The target is a RelE/ParE-family toxin from a Campylobacter toxin-antitoxin system, or possibly one domain of it: MNYEIIIDTKPNSFLKKLAKTTPKDFNKIDGFLKRLESIQEPLKLPNCTKLVAFSDNRYRWRLGNHRIIAIIAKNQIQIIHIAKRDEKTYG

The starting binder is a nanobody of 126 residues: QVQLQESGGGLVMTGGSLRLSCAVSGRTFSSLAVAWFRQAPGKEREFVSGMLVRIGLTYSADSVKDRFTISRDKTKNTVYLQMNSLKPEDTAVYYCAARDKNLLPGQWPVENLEYWGQGTQVTVSS

Folding the sequences together gives this model.
């Protein structure tokens, strides 16, 4: 089953800024989001961790200098946060 | 496989408006960089406006940035070019083009686009 990637306003704005300021990091993250859309089990990737402290279905991927936080539904990965390492995140 | 089909071209008076559509089929729409190019008779094909579809980040050539707006409708897998305040010098064949990899800001040369539509004629009369 393939997932649709939905990006919330704040992480979308982060990505727009990153595309202008740090294009190599932007390309790495965007390529990873494309990969998440194409693979069967994105939650089983070795860089993925379920954030069990939250009551929703929340997961984190570590990707280079960044962390990506999402809430997972049946057909959907909703990106709620993207942050550089050493910044506060949802987990 | 990505297929692009332009529509919306035609004849319009100076100062008028047109909206071009680029219907995208095949691979995932959100992963594409999509751009409009144009070619006037006797001239090279030139960049007009482009978009990274996933995040909605847009770029436009300086000659059109105040008059043309690129947009998308993800539910219809379609990219639009709204052209306002048209001038005779905007007369050209307009092409929709796409790449299945991101382009960096300012990197929209013709050779970086992988897929091309057939083009739609826009003619702006005095």
């Amino acid at each position: 089953m393939n997932y649709e990637i939905i990006i919330d306003t704040k992480p979308n704005s982060f990505l727009k800024k990153l595309a202008k300021t740090t294009p190599k990091d932007f390309n790495k993250i965007d390529g990873f989001l494309k990969r998440l859309e194409s693979i069967q089990e994105p939650l089983k990737l070795p860089n993925c961790t379920k954030l069990v402290a939250f009551s929703d279905n929340r997961y984190r991927w570590r990707l280079g200098n960044h962390r990506i936080i999402a809430i997972i539904a049946k057909n959907q990965i909703q990106i709620i946060h993207i942050a550089k390492r050493d910044e506060k995140t949802y987990g | 496989q990505v297929q692009l089909q332009e529509s919306g071209g035609g004849l319009v008076m100076t100062g008028g408006s047109l909206r071009l559509s680029c219907a995208v089929s095949g691979r995932t729409f959100s992963s594409l960089a999509v751009a409009w190019f144009r070619q006037a008779p006797g001239k090279e094909r030139e960049f007009v406006s482009g978009m990274l579809v996933r995040i909605g980040l847009t770029y436009s050539a300086d000659s059109v940035k105040d008059r043309f707006t690129i947009s998308r409708d993800k539910t219809k897998n379609t990219v639009y070019l709204q052209m306002n305040s048209l001038k005779p010098e905007d007369t050209a064949v307009y092409y929709c083009a796409a790449r299945d990899k991101n382009l960096l800001p300012g990197q929209w040369p013709v050779e970086n686009l992988e897929y091309w539509g057939q083009g739609t004629q826009v003619t702006v009369s005095s």

The site on the target is mostly helical. It combines nonpolar L15, A19, P23, F26 and L33 with polar N12 and N27, basic K16, K20 and K34, and acidic D30 and E37, while a strand adds I5 and I7. The nanobody reaches it with its three binding loops, CDR1, CDR2 and CDR3. Residues are numbered sequentially along each chain, without an antibody numbering scheme.

All structures and binding outcomes here are computed predictions, not laboratory measurements. Each step alters the current lead, initially the starting design, and is compared with it.

## Step 1: L57W + D100Y

Q: The binder's L57, in CDR2, rests against target K16, and its D100, in CDR3, holds target K34 by a salt bridge and a backbone hydrogen bond. What does L57W + D100Y do?

A: Predicted binding is much weaker, and the changes are dropped. No reliable complex emerges. Tyrosine cannot supply aspartate's charge, and two large rings may be hard to accommodate.

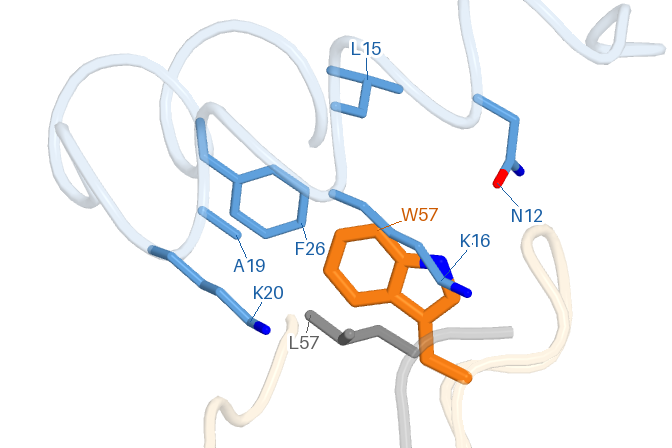
L57W near target K16, A19 and K20; in the close-ups, old side chains are gray, new ones orange and target residues blue. In every panel, a dashed line is a polar contact in that particular model; a bond that most other predictions lack is treated as absent in the text.

## Step 2: S31P + L57H

Q: In CDR1, the binder's S31 lies against target K34, while L57 meets target K16. How does S31P + L57H fare?

A: The modelled interaction gets far weaker, so the lead stays. The binder's placement is uncertain. Proline may distort CDR1, or polar histidine may be a poorer partner for lysine's hydrocarbon stem.

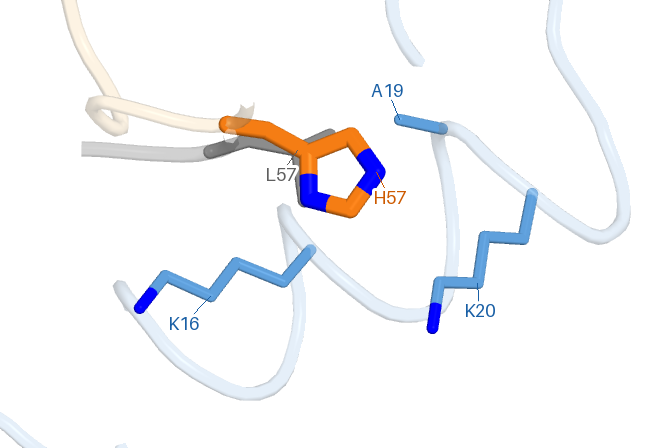
L57H with target K16, A19 and K20.

## Step 3: L52P + D100N

Q: The binder's L52, in CDR2, touches the ring of target F26, and D100 pairs with target K34. What follows from L52P + D100N?

A: Predicted binding is sharply reduced, and neither change is kept. There is no trustworthy structure to inspect. Asparagine keeps aspartate's shape without its charge, but proline could equally be at fault by disturbing the CDR2 backbone.

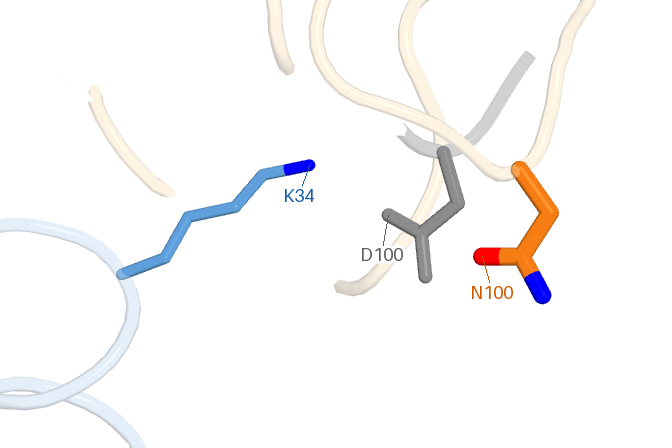
D100N beside target K34.

## Step 4: L52I + N102P

Q: Binder residues L52 and N102 both touch target F26, and N102, in CDR3, also hydrogen-bonds to target D30. What about L52I + N102P?

A: Predicted binding is improved, and this becomes the current lead. I52 keeps the contact with F26, while P102 sits against both F26 and D30, giving up the hydrogen bond. Proline may steady the loop and offer the aromatic ring a nonpolar surface, although the gain belongs to the two changes together.

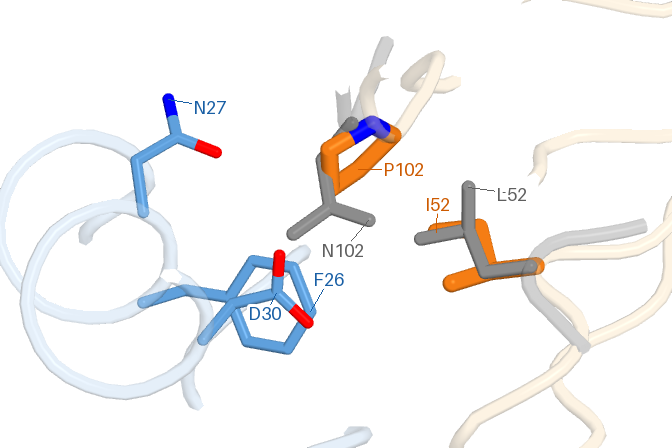
N102P and L52I with target F26, N27 and D30.

## Step 5: I55M + P102G

Q: The binder's I55, in CDR2, nestles among target N12, L15, K16 and F26, with a backbone hydrogen bond to N12. P102 covers target F26 and D30. What happens with I55M + P102G?

A: The modelled interaction gets much weaker, and the pair is discarded. The complex is too uncertain to read. Both changes add flexibility, which may loosen the fit around F26.

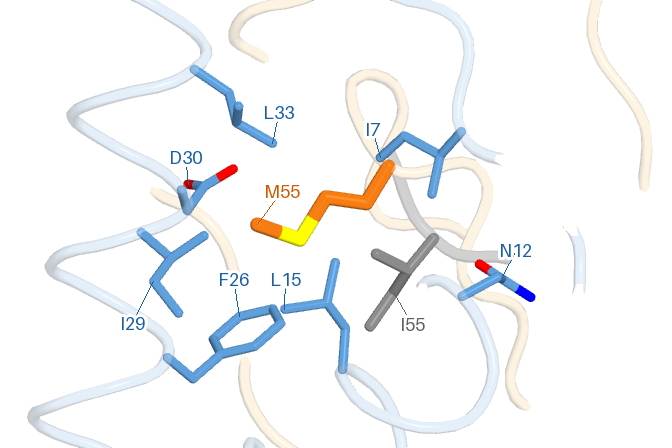
I55M among target N12, L15, F26 and L33.

## Step 6: S31F + R54K

Q: The binder's R54, in CDR2, forms salt bridges with target D30 and E37 and leans on target I7 and L33. S31 touches target K34. How does S31F + R54K compare?

A: The lead stays, because predicted binding is far weaker. No dependable arrangement is found. Lysine keeps the charge but lacks arginine's broad tip, which may be needed to span two carboxylates. Phenylalanine could also crowd K34.

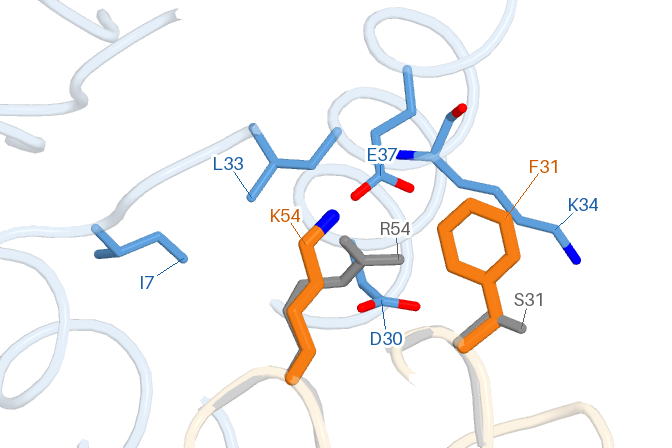
R54K and S31F, laid onto the lead's pose, with target D30, K34 and E37.

## Step 7: I55N + D100E

Q: Binder I55 contacts target N12, L15, K16 and F26, and D100 retains its salt bridge to target K34. What is the effect of I55N + D100E?

A: Predicted binding is greatly reduced, and both are set aside. The model cannot place the binder with confidence. Asparagine brings a polar group to a largely nonpolar patch, and the longer glutamate may misalign the salt bridge.

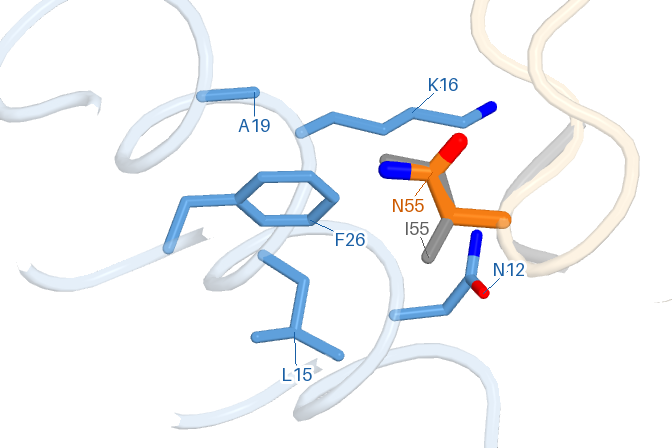
I55N, laid onto the lead's pose, with target N12, L15, K16 and F26.

## Step 8: L57P + D100E

Q: With binder L57 against target K16 and D100 paired with target K34, what does L57P + D100E bring?

A: A much weaker modelled interaction leaves the lead in place. The docking is unresolved. Proline may bend CDR2 unfavorably. D100E has now appeared in two losing pairs, which casts suspicion on it without isolating its effect.

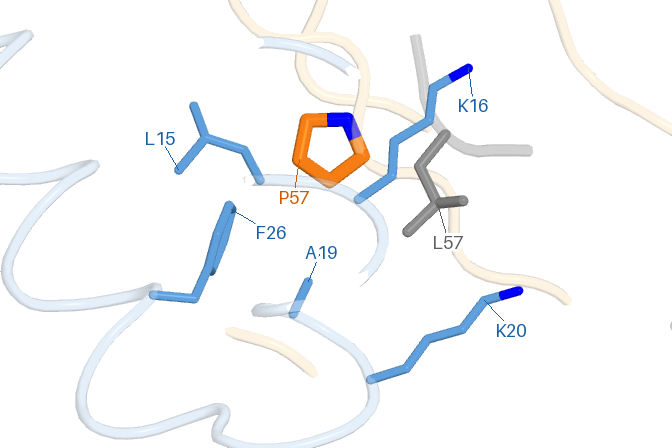
L57P near target L15, K16 and A19.

## Step 9: S31E + L57E

Q: Binder residues S31 and L57 each touch a target lysine, K34 and K16 respectively. What comes of S31E + L57E?

A: Predicted binding is far weaker, so the glutamates are not kept. No credible complex forms in the model. An opposite charge nearby does not guarantee a salt bridge: burying a carboxylate costs hydration, and the geometry here may not repay it.

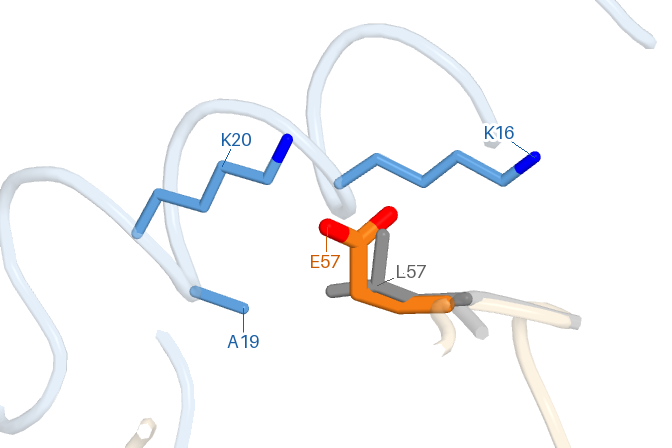
L57E with target K16, A19 and K20.

## Step 10: R54Y + P102S

Q: Binder R54 bridges target D30 and E37 while touching I7 and L33, and binder P102 rests on target F26 and D30. How does R54Y + P102S do?

A: Predicted binding is reduced, and the lead is unchanged. Y54 touches target I7 and hydrogen-bonds to D30, and S102 hydrogen-bonds to target D30 and K34. However, both salt bridges at position 54 go, as does the contact between position 102 and F26. Elsewhere, binder I55 loses target K16, and D100 loses its salt bridge to K34. The new hydrogen bonds apparently cannot make up for these losses.

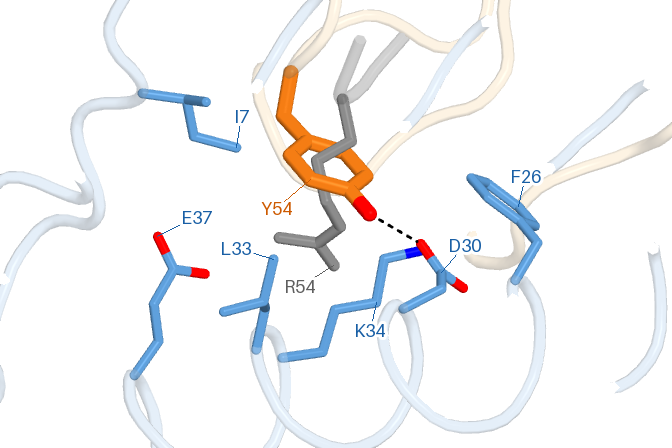
R54Y with target I7, D30, L33 and E37.

## Step 11: I52G + L57F

Q: In CDR2, binder I52 meets target F26 and L57 meets target K16. What results from I52G + L57F?

A: The modelled interaction gets markedly weaker, and the variant is dropped. Its position on the target is unclear. Glycine removes a side chain that helps cover F26, and a flat ring may fit less well than leucine beside K16.

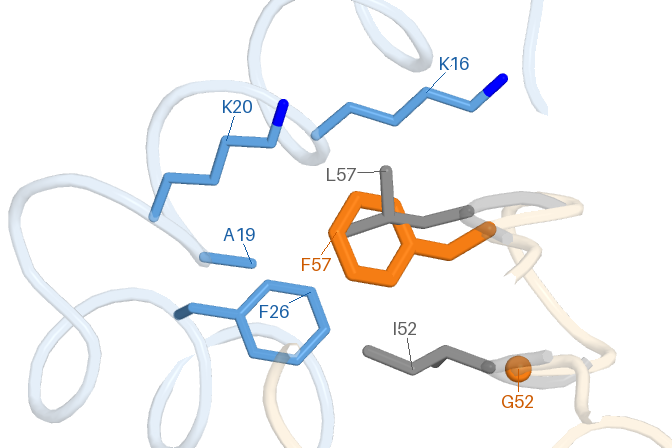
L57F and I52G with target K16, A19 and F26.

## Step 12: S31R + P102A

Q: The binder's S31 touches target K34, and P102 lies on target F26 and D30. Where does S31R + P102A land?

A: Predicted binding is weaker, so neither is carried forward. R31 still touches K34 but brings a positive charge close to it, probably causing repulsion. A102 keeps the F26 contact, loses the one with D30 and lacks proline's rigidity.

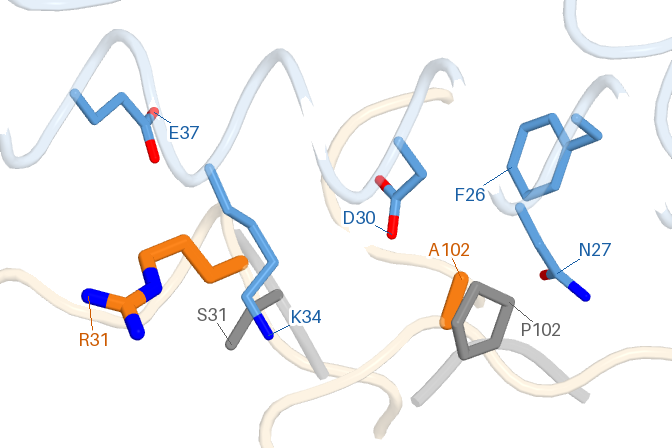
P102A and S31R with target F26, D30 and K34.

## Step 13: L57Y + P102H

Q: Binder L57 contacts target K16, and P102 contacts target F26 and D30. What does L57Y + P102H yield?

A: Predicted binding is heavily reduced, and the lead remains. Y57 reaches target K16 and K20. H102 touches target P23, F26 and N27 and hydrogen-bonds to N27, but leaves D30. These broader contacts do not explain the loss; the larger rings may strain the loops.

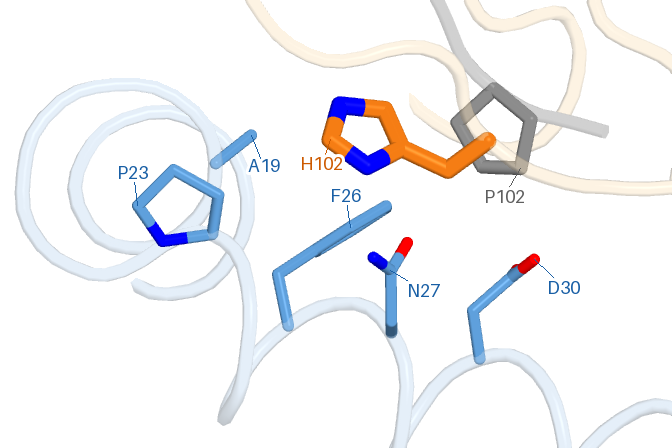
P102H with target P23, F26, N27 and D30.

## Step 14: S30N + P102W

Q: The binder's S30, in CDR1, only grazes target E37, whereas P102 sits against target F26 and D30. How does S30N + P102W turn out?

A: The modelled interaction gets far weaker, and both changes are discarded. No convincing binding mode appears. Since binder S30 is peripheral, the likelier cause is tryptophan's bulk in the space that proline filled.

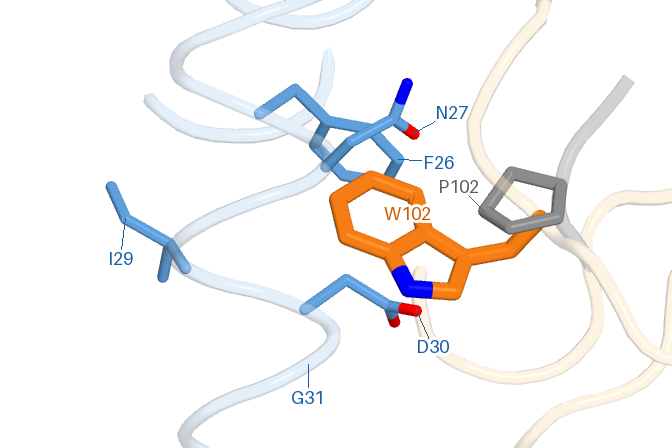
P102W, laid onto the lead's pose, with target F26, N27 and D30.

## Step 15: I55V + L57Y

Q: Binder I55 touches target N12, L15, K16 and F26, and nearby L57 shares K16. What happens with I55V + L57Y?

A: Predicted binding is much weaker, and the lead holds. V55 keeps the backbone hydrogen bond to target N12 and the contacts with L15, K16 and F26, but no longer packs against N12. Y57 merely brushes target K16 and K20. Looser packing may contribute, though these modest shifts hardly account for so large a loss.

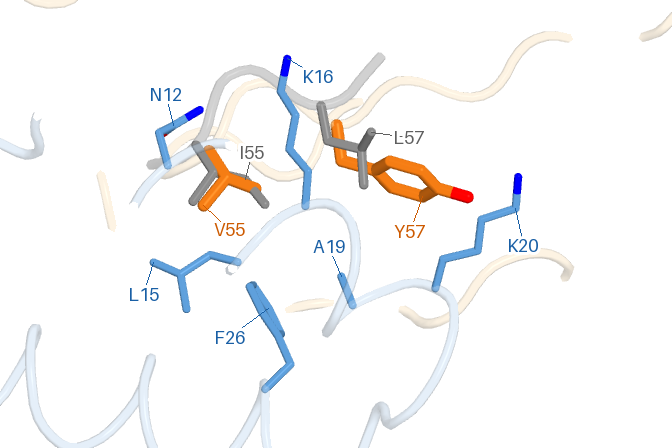
I55V and L57Y with target N12, L15, K16 and K20.

## Step 16: I55A + P102R

Q: Binder I55 and P102 both touch target F26, with I55 also reaching N12, L15 and K16, and P102 reaching D30. What about I55A + P102R?

A: Predicted binding is steeply reduced, so the pair is left behind. The structure is too doubtful to assign contacts. Alanine probably leaves a gap, while arginine may be too large for its spot despite the acidic D30 nearby.

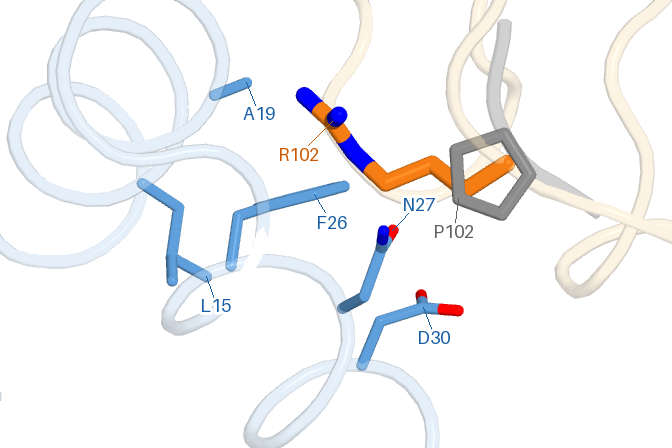
P102R, laid onto the lead's pose, with target F26, N27 and D30.

## Step 17: P102G + L104F

Q: In CDR3, binder P102 lies on target F26 and D30, and L104 on target A19 and P23. What does P102G + L104F do?

A: The modelled interaction gets much weaker, and the lead is retained. The binder has no well-defined placement. As in step 5, glycine removes proline's ring and backbone restraint, but this pair alone cannot show which change is responsible.

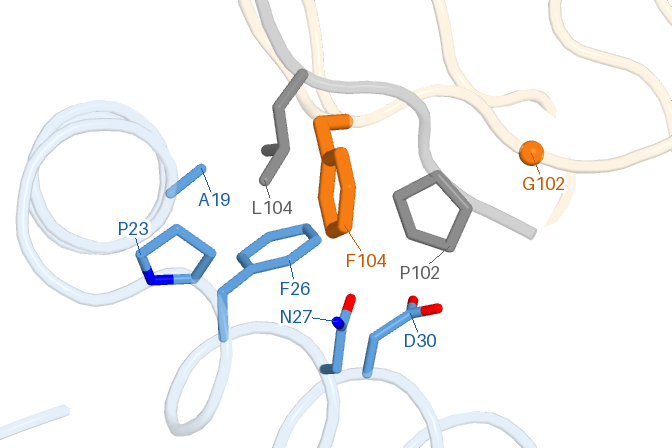
L104F and P102G with target A19, P23, F26 and D30.

## Step 18: L104F + P105E

Q: Binder L104 touches target A19 and P23, while its CDR3 neighbor P105 has no lasting contact with the target. How does L104F + P105E fare?

A: Predicted binding is stronger, and the variant becomes the current lead. F104 keeps A19 and P23 and extends to target F26 and N27, while E105 makes no consistent contact. The ring's wider coverage is a plausible reason, although E105 may act through loop shape. The result also points toward P102G as the problem in step 17.

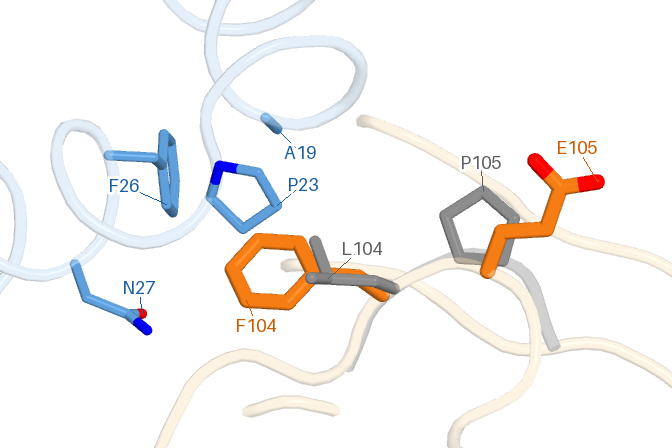
L104F and P105E with target A19, P23, F26 and N27.

## Step 19: G56E + P109K

Q: The binder's G56, in CDR2, just brushes target K16, and P109, in CDR3, has no regular target contact. What follows from G56E + P109K?

A: The modelled interaction gets stronger, and both changes are carried forward. E56 still only skims K16, and K109 gains no stable partner on the target. The contacts do not explain the gain; loop shape or longer-range charge effects are possibilities.

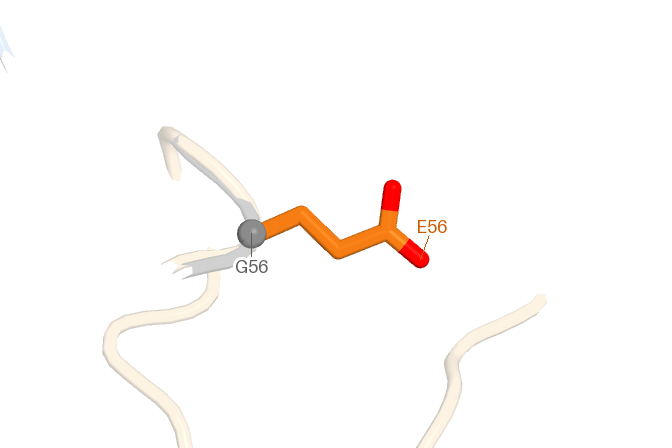
G56E, with no target residue close enough to be drawn.

## The design and its target

The best design is the lead from step 19, carrying L52I + G56E + N102P + L104F + P105E + P109K. Its predicted binding is far stronger than that of the starting design, and its interface is modelled with confidence.

Its sequence is: QVQLQESGGGLVMTGGSLRLSCAVSGRTFSSLAVAWFRQAPGKEREFVSGMIVRIELTYSADSVKDRFTISRDKTKNTVYLQMNSLKPEDTAVYYCAARDKPLFEGQWKVENLEYWGQGTQVTVSS

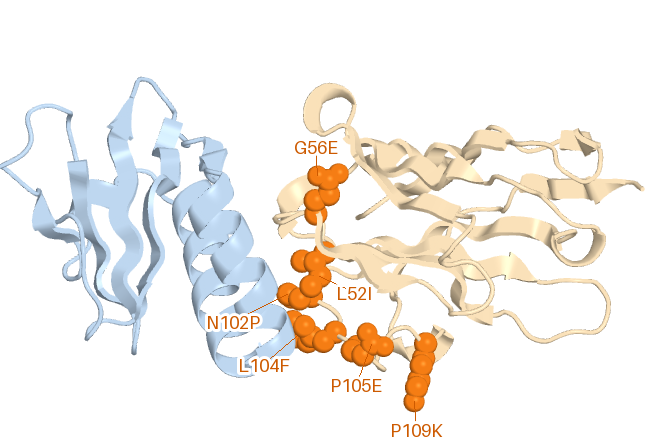
The final complex, with the target pale blue, the binder pale orange and side chains that differ from the start shown as orange spheres.

Because every step pairs two changes, the preferences at single positions are inferences. The predictions favor a nonpolar cluster around target F26: isoleucine at binder positions 52 and 55, compact and rigid proline at 102, and phenylalanine at 104, which also covers target A19, P23 and N27. Binder I55 additionally ties in target N12, L15 and K16, with leucine at 57 resting on K16.

Beside this cluster, the predictions favor two charged anchors: arginine at binder position 54 for target D30 and E37, and aspartate at 100 for target K34, with a small serine at 31 alongside. Charged side chains at binder positions 56, 105 and 109 accompany predicted gains without forming clear contacts.

The predictions disfavor pairs that put rings or an acid at binder position 57, glycine or bulky side chains at 102, or a positive charge at 31 next to target K34. They also disfavor every tested replacement of binder R54, I55 and D100, even by close chemical relatives. This target appears to reward close fit and well-placed salt bridges more than extra contacts alone.